# Reading a nanobody interface on a Clostridium helix-turn-helix protein

The target is a helix-turn-helix domain protein from Clostridium, possibly one domain of a longer chain, and the binder is a 116-residue nanobody. All structures here are predictions, and every outcome is computed from their interfaces rather than measured.

Target sequence: MNKTATFIEVFETIETGSSAVYEDLPENTFAEKIFKLRMLHGLTQRQFAARCGIGYSSVCKYELGYTPSSYNLEKIIDALNLDINYFD

Starting nanobody: QVQLQESGGGLVQPGGSLRLSCAASGDVFSILDVGWYRQSPGKQRELVATIDSDGRTDHVYSVKGRFTISRENAKNAWYLQMNSLKPEDTGVYYCHAFLSDLKESWGQGTQVTVSS

Predicted starting complex, target first:
């Protein structure tokens, strides 16, 4: 058995702070999709808000389960280059 | 605690205008944003518009270009100017504050009726 290679693989995954870890996050709800997107981009809620051109309170609300306006939804889609139907 | 009081609702014809007002009292410095929600009979309450402490606004697409949220910092007051009103805009309009502790406060609501 090659325990050195296994240890290095785990260690490298941890050190990269990998967005690949976040790819397995659930995305069944809008809140889950927003949280996953934010984590995949490595952003705080404030940074995500700034990146998308929306309010910090809006990002907080979305991750608490609030429904977005169509206007803010379009801003998120455009800022992150998502498919127009990503949140359907 | 934050208390919210709405005013300005009423009965108008289609194509008419109304201006809703929301006055806040209490711990007003805890307010992160203020928004307007509405609820039509038999439907769930829905977002209409928000404005945060930086003046950033958000409006749902069904009201974009017709409704404008604004605020008057000196009075701790927020407004919803509603133009080109349609029957589907009928409902109870609620002022809502999202607070720094991630809790919320709601007003009692003001009725808007758009009827031919």
């Amino acid at each position: 058995m090659n325990k050195t290679a296994t240890f290095i693989e785990v260690f490298e995954t941890i050190e990269t702070g990998s967005s690949a870890v976040y790819e397995d996050l659930p995305e069944n709800t809008f809140a889950e999709k927003i949280f996953k997107l934010r984590m995949l981009h490595g952003l705080t809620q404030r940074q995500f808000a700034a990146r998308c051109g929306i309010g910090y309170s809006s990002v907080c609300k979305y991750e608490l389960g609030y429904t977005p306006s169509s206007y803010n939804l379009e801003k998120i889609i455009d800022a992150l280059n998502l498919d127009i139907n990503y949140f359907d | 605690q934050v208390q919210l009081q709405e005013s300005g609702g009423g009965l108008v014809q289609p194509g008419g205008s109304l201006r809703l007002s929301c006055a806040a009292s209490g711990d007003v410095f805890s307010i992160l944003d203020v928004g307007w929600y509405r609820q039509s009979p038999g439907k769930q309450r829905e977002l209409v518009a928000t404005i945060d402490s930086d003046g950033r606004t958000d409006h749902v697409y069904s009201v974009k270009g017709r409704f404008t949220i604004s605020r008057e910092n000196a009075k701790n007051a927020w407004y919803l100017q509603m133009n080109s009103l349609k029957p589907e805009d009928t409902g109870v309009y609620y002022c809502h504050a999202f607070l720094s502790d991630l809790k919320e406060s709601w007003g009692q609501g003001t009725q808007v009726t758009v009827s031919s």

Numbering runs sequentially along each chain and follows no antibody scheme.

The starting design lies across two target helices and their neighboring loops. At the first helix, binder D33 in CDR1 meets target S57 and K61, while F98 and L102 in CDR3 share target L64. Binder R56 and E104 reach the flanking loops at target G53 and Y66. Binder D58 in CDR2, with framework residues L47, V60, Y61 and K64, covers the stretch from target S69 into the second helix.

Each trial makes a swap in the nanobody and is compared with the running best, initially this design.

## 1. F98L

F98 in CDR3 rests against target C60, K61 and L64. Replacing it with leucine is predicted to diminish binding, and the starting design stays. The variant finds no reliable pose. Leucine is still hydrophobic, so the ring's broad, flat face may be what suits this helix surface.

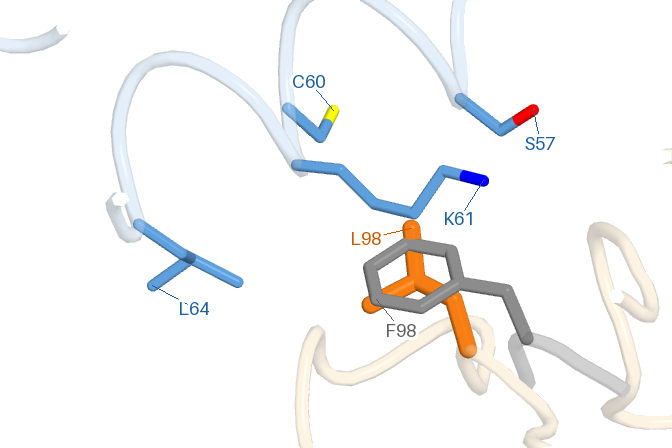
F98L beside target S57, C60, K61 and L64, with the old side chain gray, the new one orange and target residues blue. The close-ups each come from a single predicted structure, whose polar contacts are dashed; the discussion ignores those that don't recur across predictions.

## 2. D33K

D33 in CDR1 packs against target S57, hydrogen-bonds to it and forms a salt bridge with target K61. With lysine here, predicted affinity falls. The model cannot place the binder confidently, plausibly because a positive charge now faces another lysine.

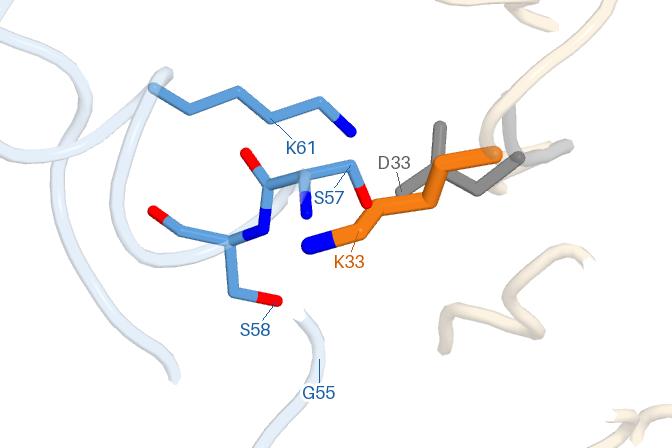
D33K laid onto the earlier pose, near target G55, S57, S58 and K61.

## 3. D58M

D58 in CDR2 hydrogen-bonds to target S69 and N72 and lies against the latter. The swap to methionine is computed to be unfavorable. No dependable pose emerges. A largely nonpolar chain is probably a poor substitute for a carboxylate among these polar partners.

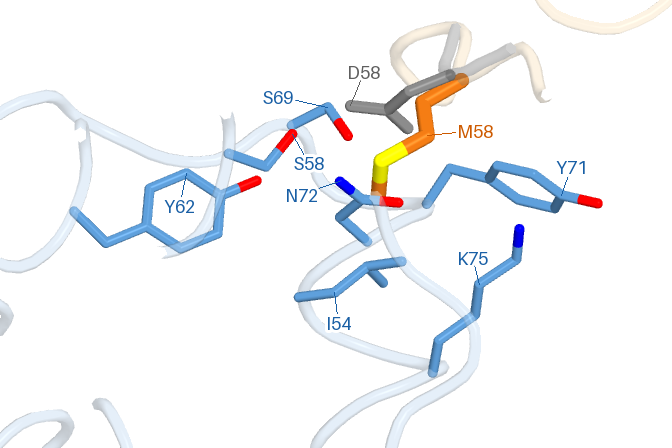
D58M laid onto the earlier pose, near target S69, Y71 and N72.

## 4. F98W

Tryptophan replaces the phenylalanine that covers target C60, K61 and L64. Predicted affinity falls, and the binder's placement becomes uncertain. Being aromatic appears insufficient: with leucine also disfavored, the site seems to select for size and shape.

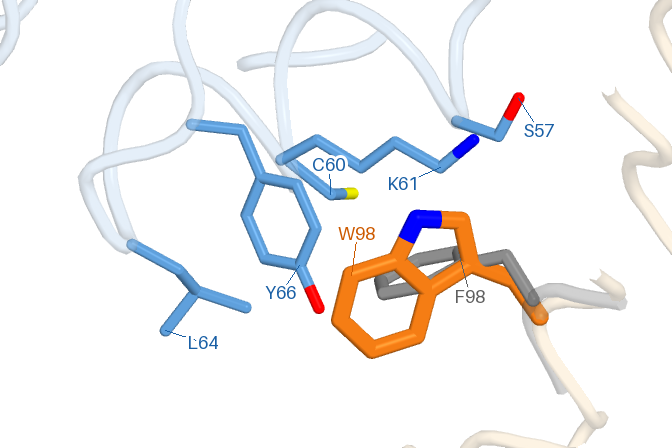
F98W laid onto the earlier pose, near target C60, K61, L64 and Y66.

## 5. D58W

This trial puts tryptophan in place of the aspartate bonded to target S69 and N72. It is predicted to diminish binding. Again there is no trustworthy pose. The bulky ring cannot accept hydrogen bonds as a carboxylate does, and it may crowd the start of the helix.

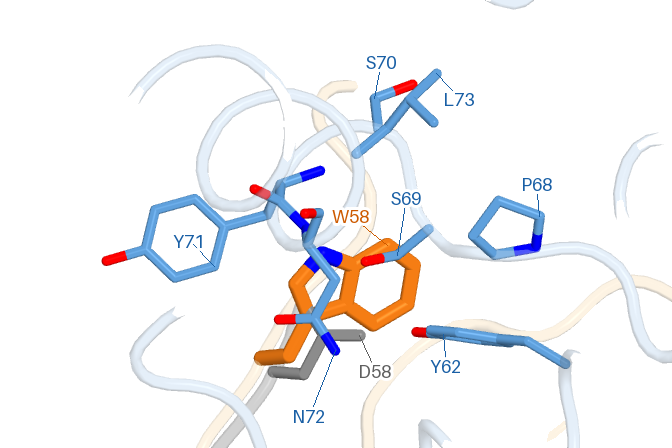
D58W laid onto the earlier pose, near target S69, S70, Y71 and N72.

## 6. D33Y

D33, the partner of target S57 and K61, becomes tyrosine. The change is computed to be unfavorable, with no well-defined pose. Tyrosine can hydrogen-bond but is large and neutral, so avoiding charge repulsion seems not to be enough.

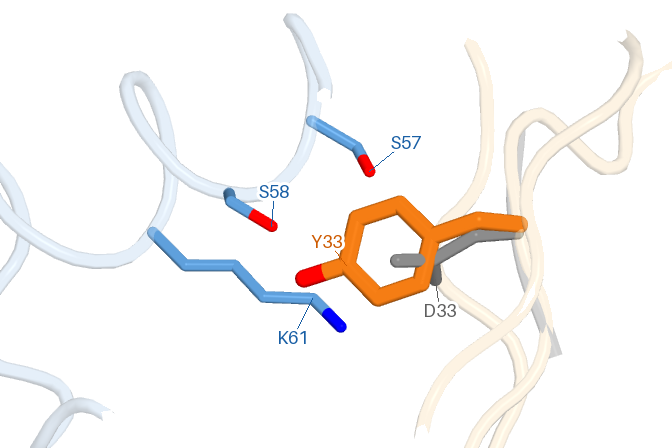
D33Y laid onto the earlier pose, near target S57, S58 and K61.

## 7. F98S

Small, polar serine takes over from the ring lying on target C60, K61 and L64. Predicted affinity falls, leaving the starting design as the running best. The prediction settles on no clear pose, probably because serine leaves this nonpolar surface uncovered.

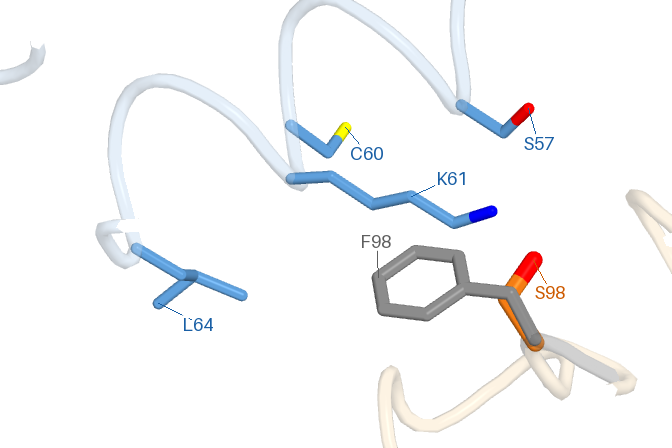
F98S laid onto the earlier pose, near target S57, C60, K61 and L64.

## 8. R56Y

Binder R56 in CDR2 touches target G53 and hydrogen-bonds to its backbone. Tyrosine here is predicted to boost binding, and R56Y joins the running best.

The ring gives up the hydrogen bond but lies along target G53, I54 and G55. Glycines leave the backbone exposed, which likely makes a good shelf for a flat side chain. Elsewhere, binder H59 comes against target Y71 as binder K64 leaves it.

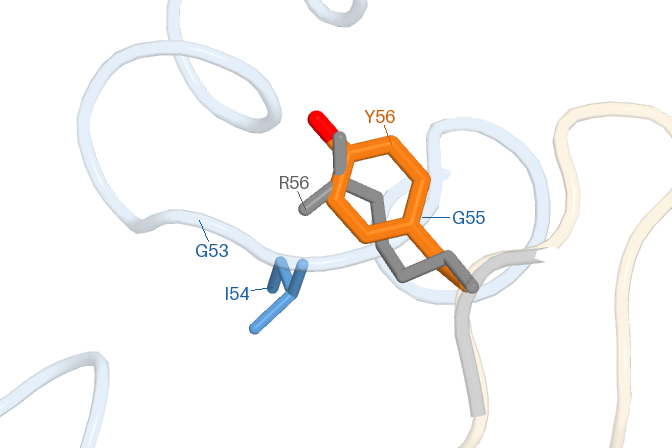
R56Y beside target G53, I54 and G55.

## 9. F29S

F29 in CDR1 has no consistent contact with the target. When it becomes serine, predicted affinity rises, and the swap is carried forward with R56Y. Serine makes no lasting contact either, so the contacts do not explain the gain. An indirect effect on the loop's shape is possible.

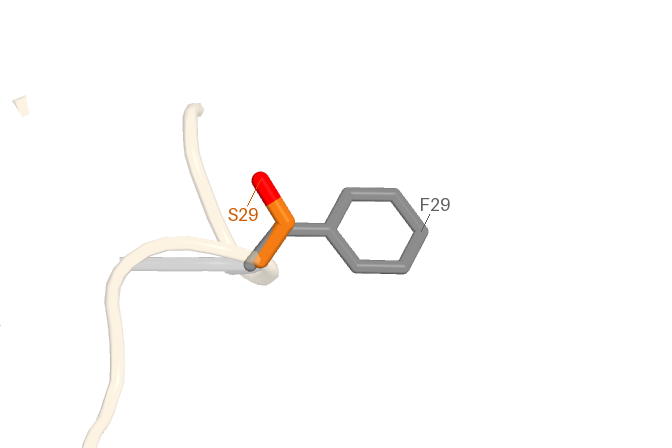
F29S, with no target residue close enough to be drawn.

## 10. D52H

D52 in CDR2 only grazes target G55, Y56 and S57. Histidine in its place is computed to be strongly unfavorable, and is not kept.

Yet H52 packs against target G55 and S58 and hydrogen-bonds to S57 and S58. Binder L32 and F98 also gain contact with target S57, while binder D33 stops packing there. Disturbing D33 might contribute, but the contacts do not readily explain so large a loss.

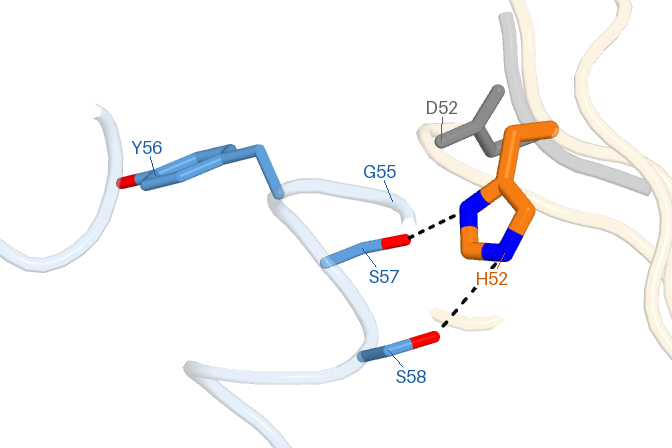
D52H beside target G55, Y56, S57 and S58.

## 11. D58Q

Glutamine replaces the aspartate that hydrogen-bonds to target S69 and N72. Predicted affinity falls sharply, and no convincing pose remains. Glutamine is polar but longer and uncharged, which suggests the site needs aspartate's short reach, its charge or both.

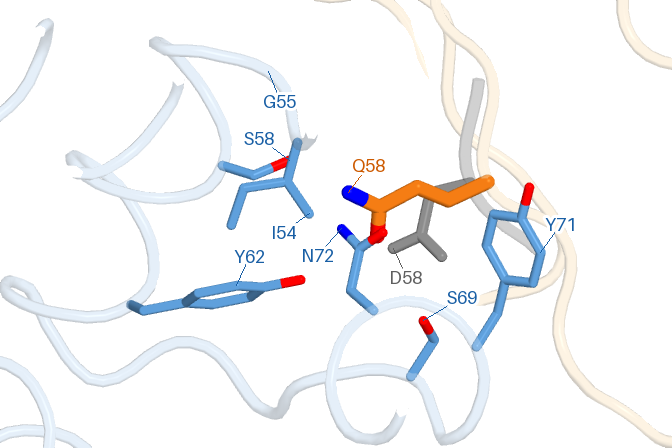
D58Q laid onto the earlier pose, near target S69, Y71 and N72.

## 12. L32G

L32 in CDR1 just brushes target S57. Cutting it back to glycine is predicted to diminish binding greatly. The nanobody adopts a different pose, with G32 skimming target G55. Leucine may support the loop that presents binder D33, whereas glycine would loosen it.

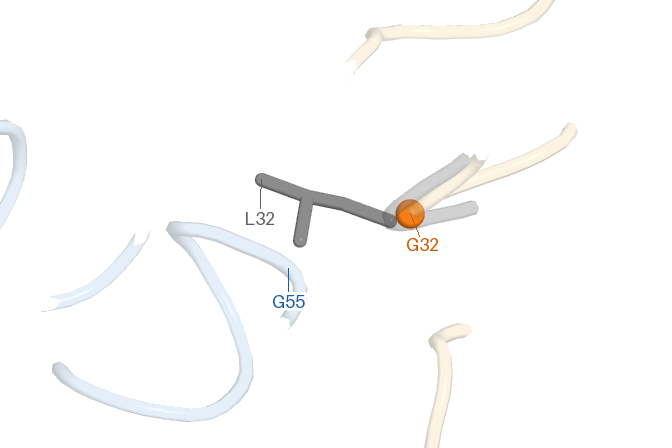
L32G near target G55, with the old binder laid onto the new pose.

## 13. F98V

In the running best, F98 reaches target Y66 as well as C60, K61 and L64. Valine here is computed to be highly unfavorable. The pose is unresolved, and a short, branched side chain probably cannot span the patch that phenylalanine covers.

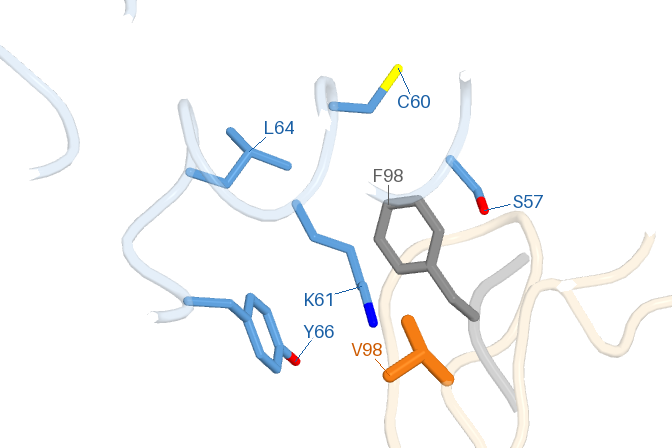
F98V beside target S57, C60, K61, L64 and Y66.

## 14. D52S

Serine replaces the aspartate that lightly touches target G55, Y56 and S57. Predicted affinity falls steeply, so the design with R56Y+F29S stays. The model offers no secure pose. Such faint contacts do not explain the loss, though D52 could be helping to shape CDR2.

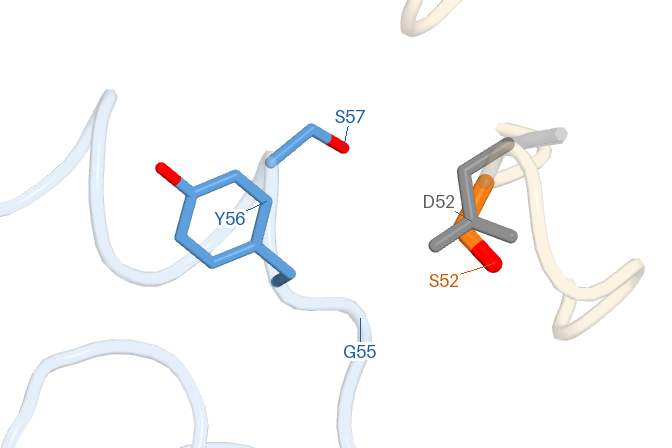
D52S laid onto the earlier pose, near target G55, Y56 and S57.

## 15. H59W

H59 in CDR2 leans on target Y71. The swap to tryptophan is computed to be favorable and enters the running best.

W59 keeps that packing, while its backbone hydrogen-bonds to target S69 and to the backbones of S70 and Y71. Binder L47 and D58 pack against target S69, and D58 trades its earlier bonds to S69 and N72 for backbone bonds. The larger ring may seat CDR2 more closely against the start of this helix.

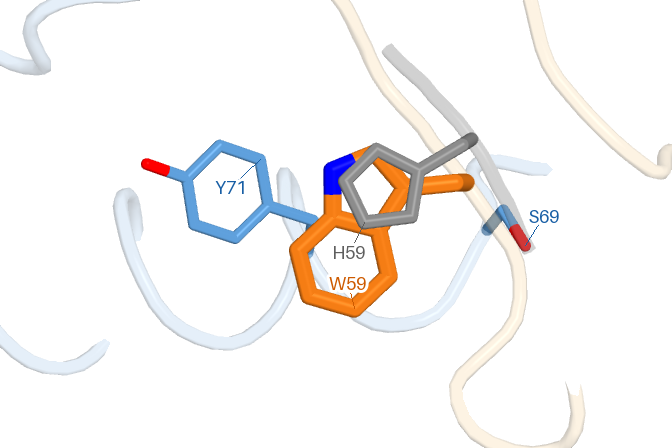
H59W beside target S69 and Y71.

## 16. D52H

D52 still sits at the fringe of target G55, Y56 and S57, and histidine is tried again with W59 present. Predicted affinity is essentially unchanged, so the running best keeps aspartate.

H52 makes the same contacts as in trial 10. Binder D58 loses its bonds to the target backbone, but bonds to the side chain of target S69 and packs against Y71. Gains and losses may cancel. Since the two backgrounds differ only by H59W, tryptophan appears to make this swap tolerable.

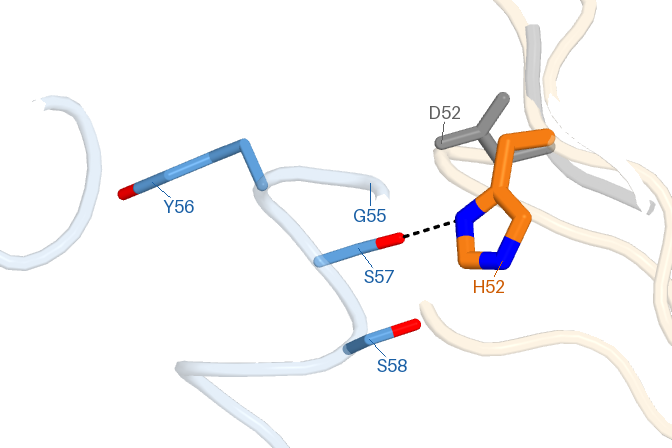
D52H beside target G55, Y56, S57 and S58.

## 17. D33S

D33 still engages target S57 and pairs with the charge of target K61. Serine here is predicted to diminish binding, and is dropped.

S33 hydrogen-bonds to target K61, but the salt bridge is gone. Binder D52 picks up contacts with target G55 and S57, while binder D58 loses part of its hold on S69 and Y71. Taken with lysine and tyrosine, this points to a need for negative charge.

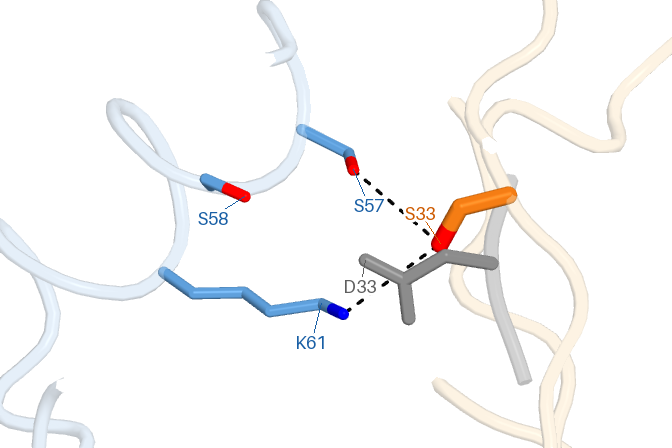
D33S beside target S57, S58 and K61.

## 18. D58Q

D58 now hydrogen-bonds to the backbones of target S69, Y71 and N72, and packs against S69 and N72. With glutamine in its place, predicted affinity falls heavily, and the running best stands.

The pose shifts, Q58 lands on target S57, and binder W59 loses its backbone bonds. The first turn of a helix exposes backbone NH groups that suit a short carboxylate, so aspartate probably anchors this whole segment.

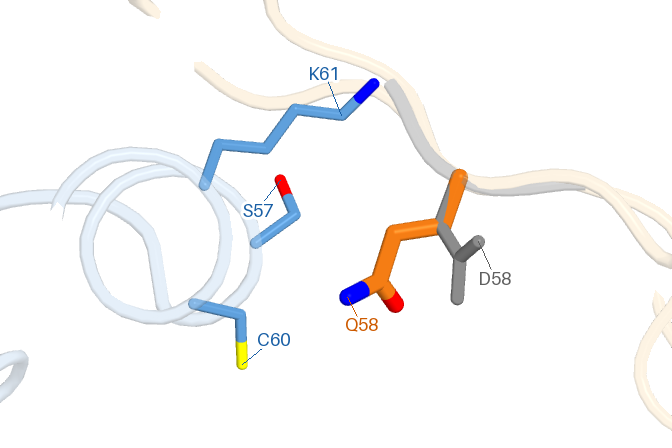
D58Q near target S57, C60 and K61, with the old binder laid onto the new pose.

## The final design

The best design overall carries F29S+R56Y+H59W. Its predicted affinity is far above that of the start, although the modelled interface is only moderately confident.

Final nanobody: QVQLQESGGGLVQPGGSLRLSCAASGDVSSILDVGWYRQSPGKQRELVATIDSDGYTDWVYSVKGRFTISRENAKNAWYLQMNSLKPEDTGVYYCHAFLSDLKESWGQGTQVTVSS

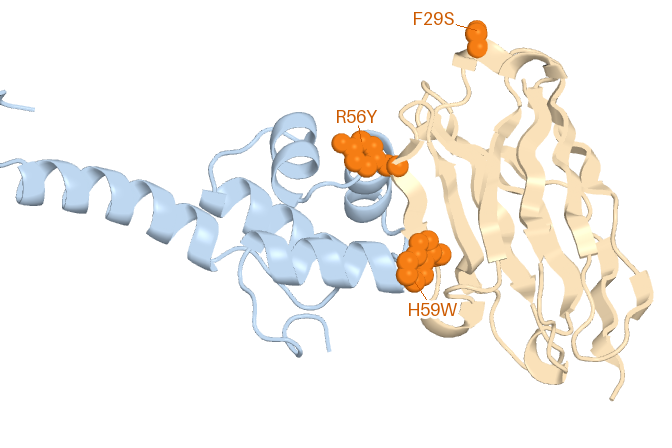
The final complex, with the target pale blue, the binder pale orange and the side chains that differ from the start as orange spheres.

## What this target wants

On the first helix, the predictions favor a small acidic residue at binder position 33, facing target S57 and K61. They also favor phenylalanine at binder position 98, spread over target S57, C60, K61, L64 and Y66. Every basic or neutral replacement tried at 33 fares worse, as does every smaller or larger one tried at 98.

Around target S69 to N72, they favor aspartate at binder position 58 and tryptophan at 59, combining backbone hydrogen bonds with packing against target Y71. Longer, uncharged side chains at 58 are best avoided, even polar ones. Along target G53 to G55, they prefer a flat tyrosine to arginine at binder position 56. Binder L47, V60, Y61 and E104 also touch the target, but are never varied.

Positions with little contact matter too. The predictions favor serine over phenylalanine at binder position 29, leucine over glycine at 32, and keeping aspartate at 52, where serine is costly and histidine is tolerated only alongside W59.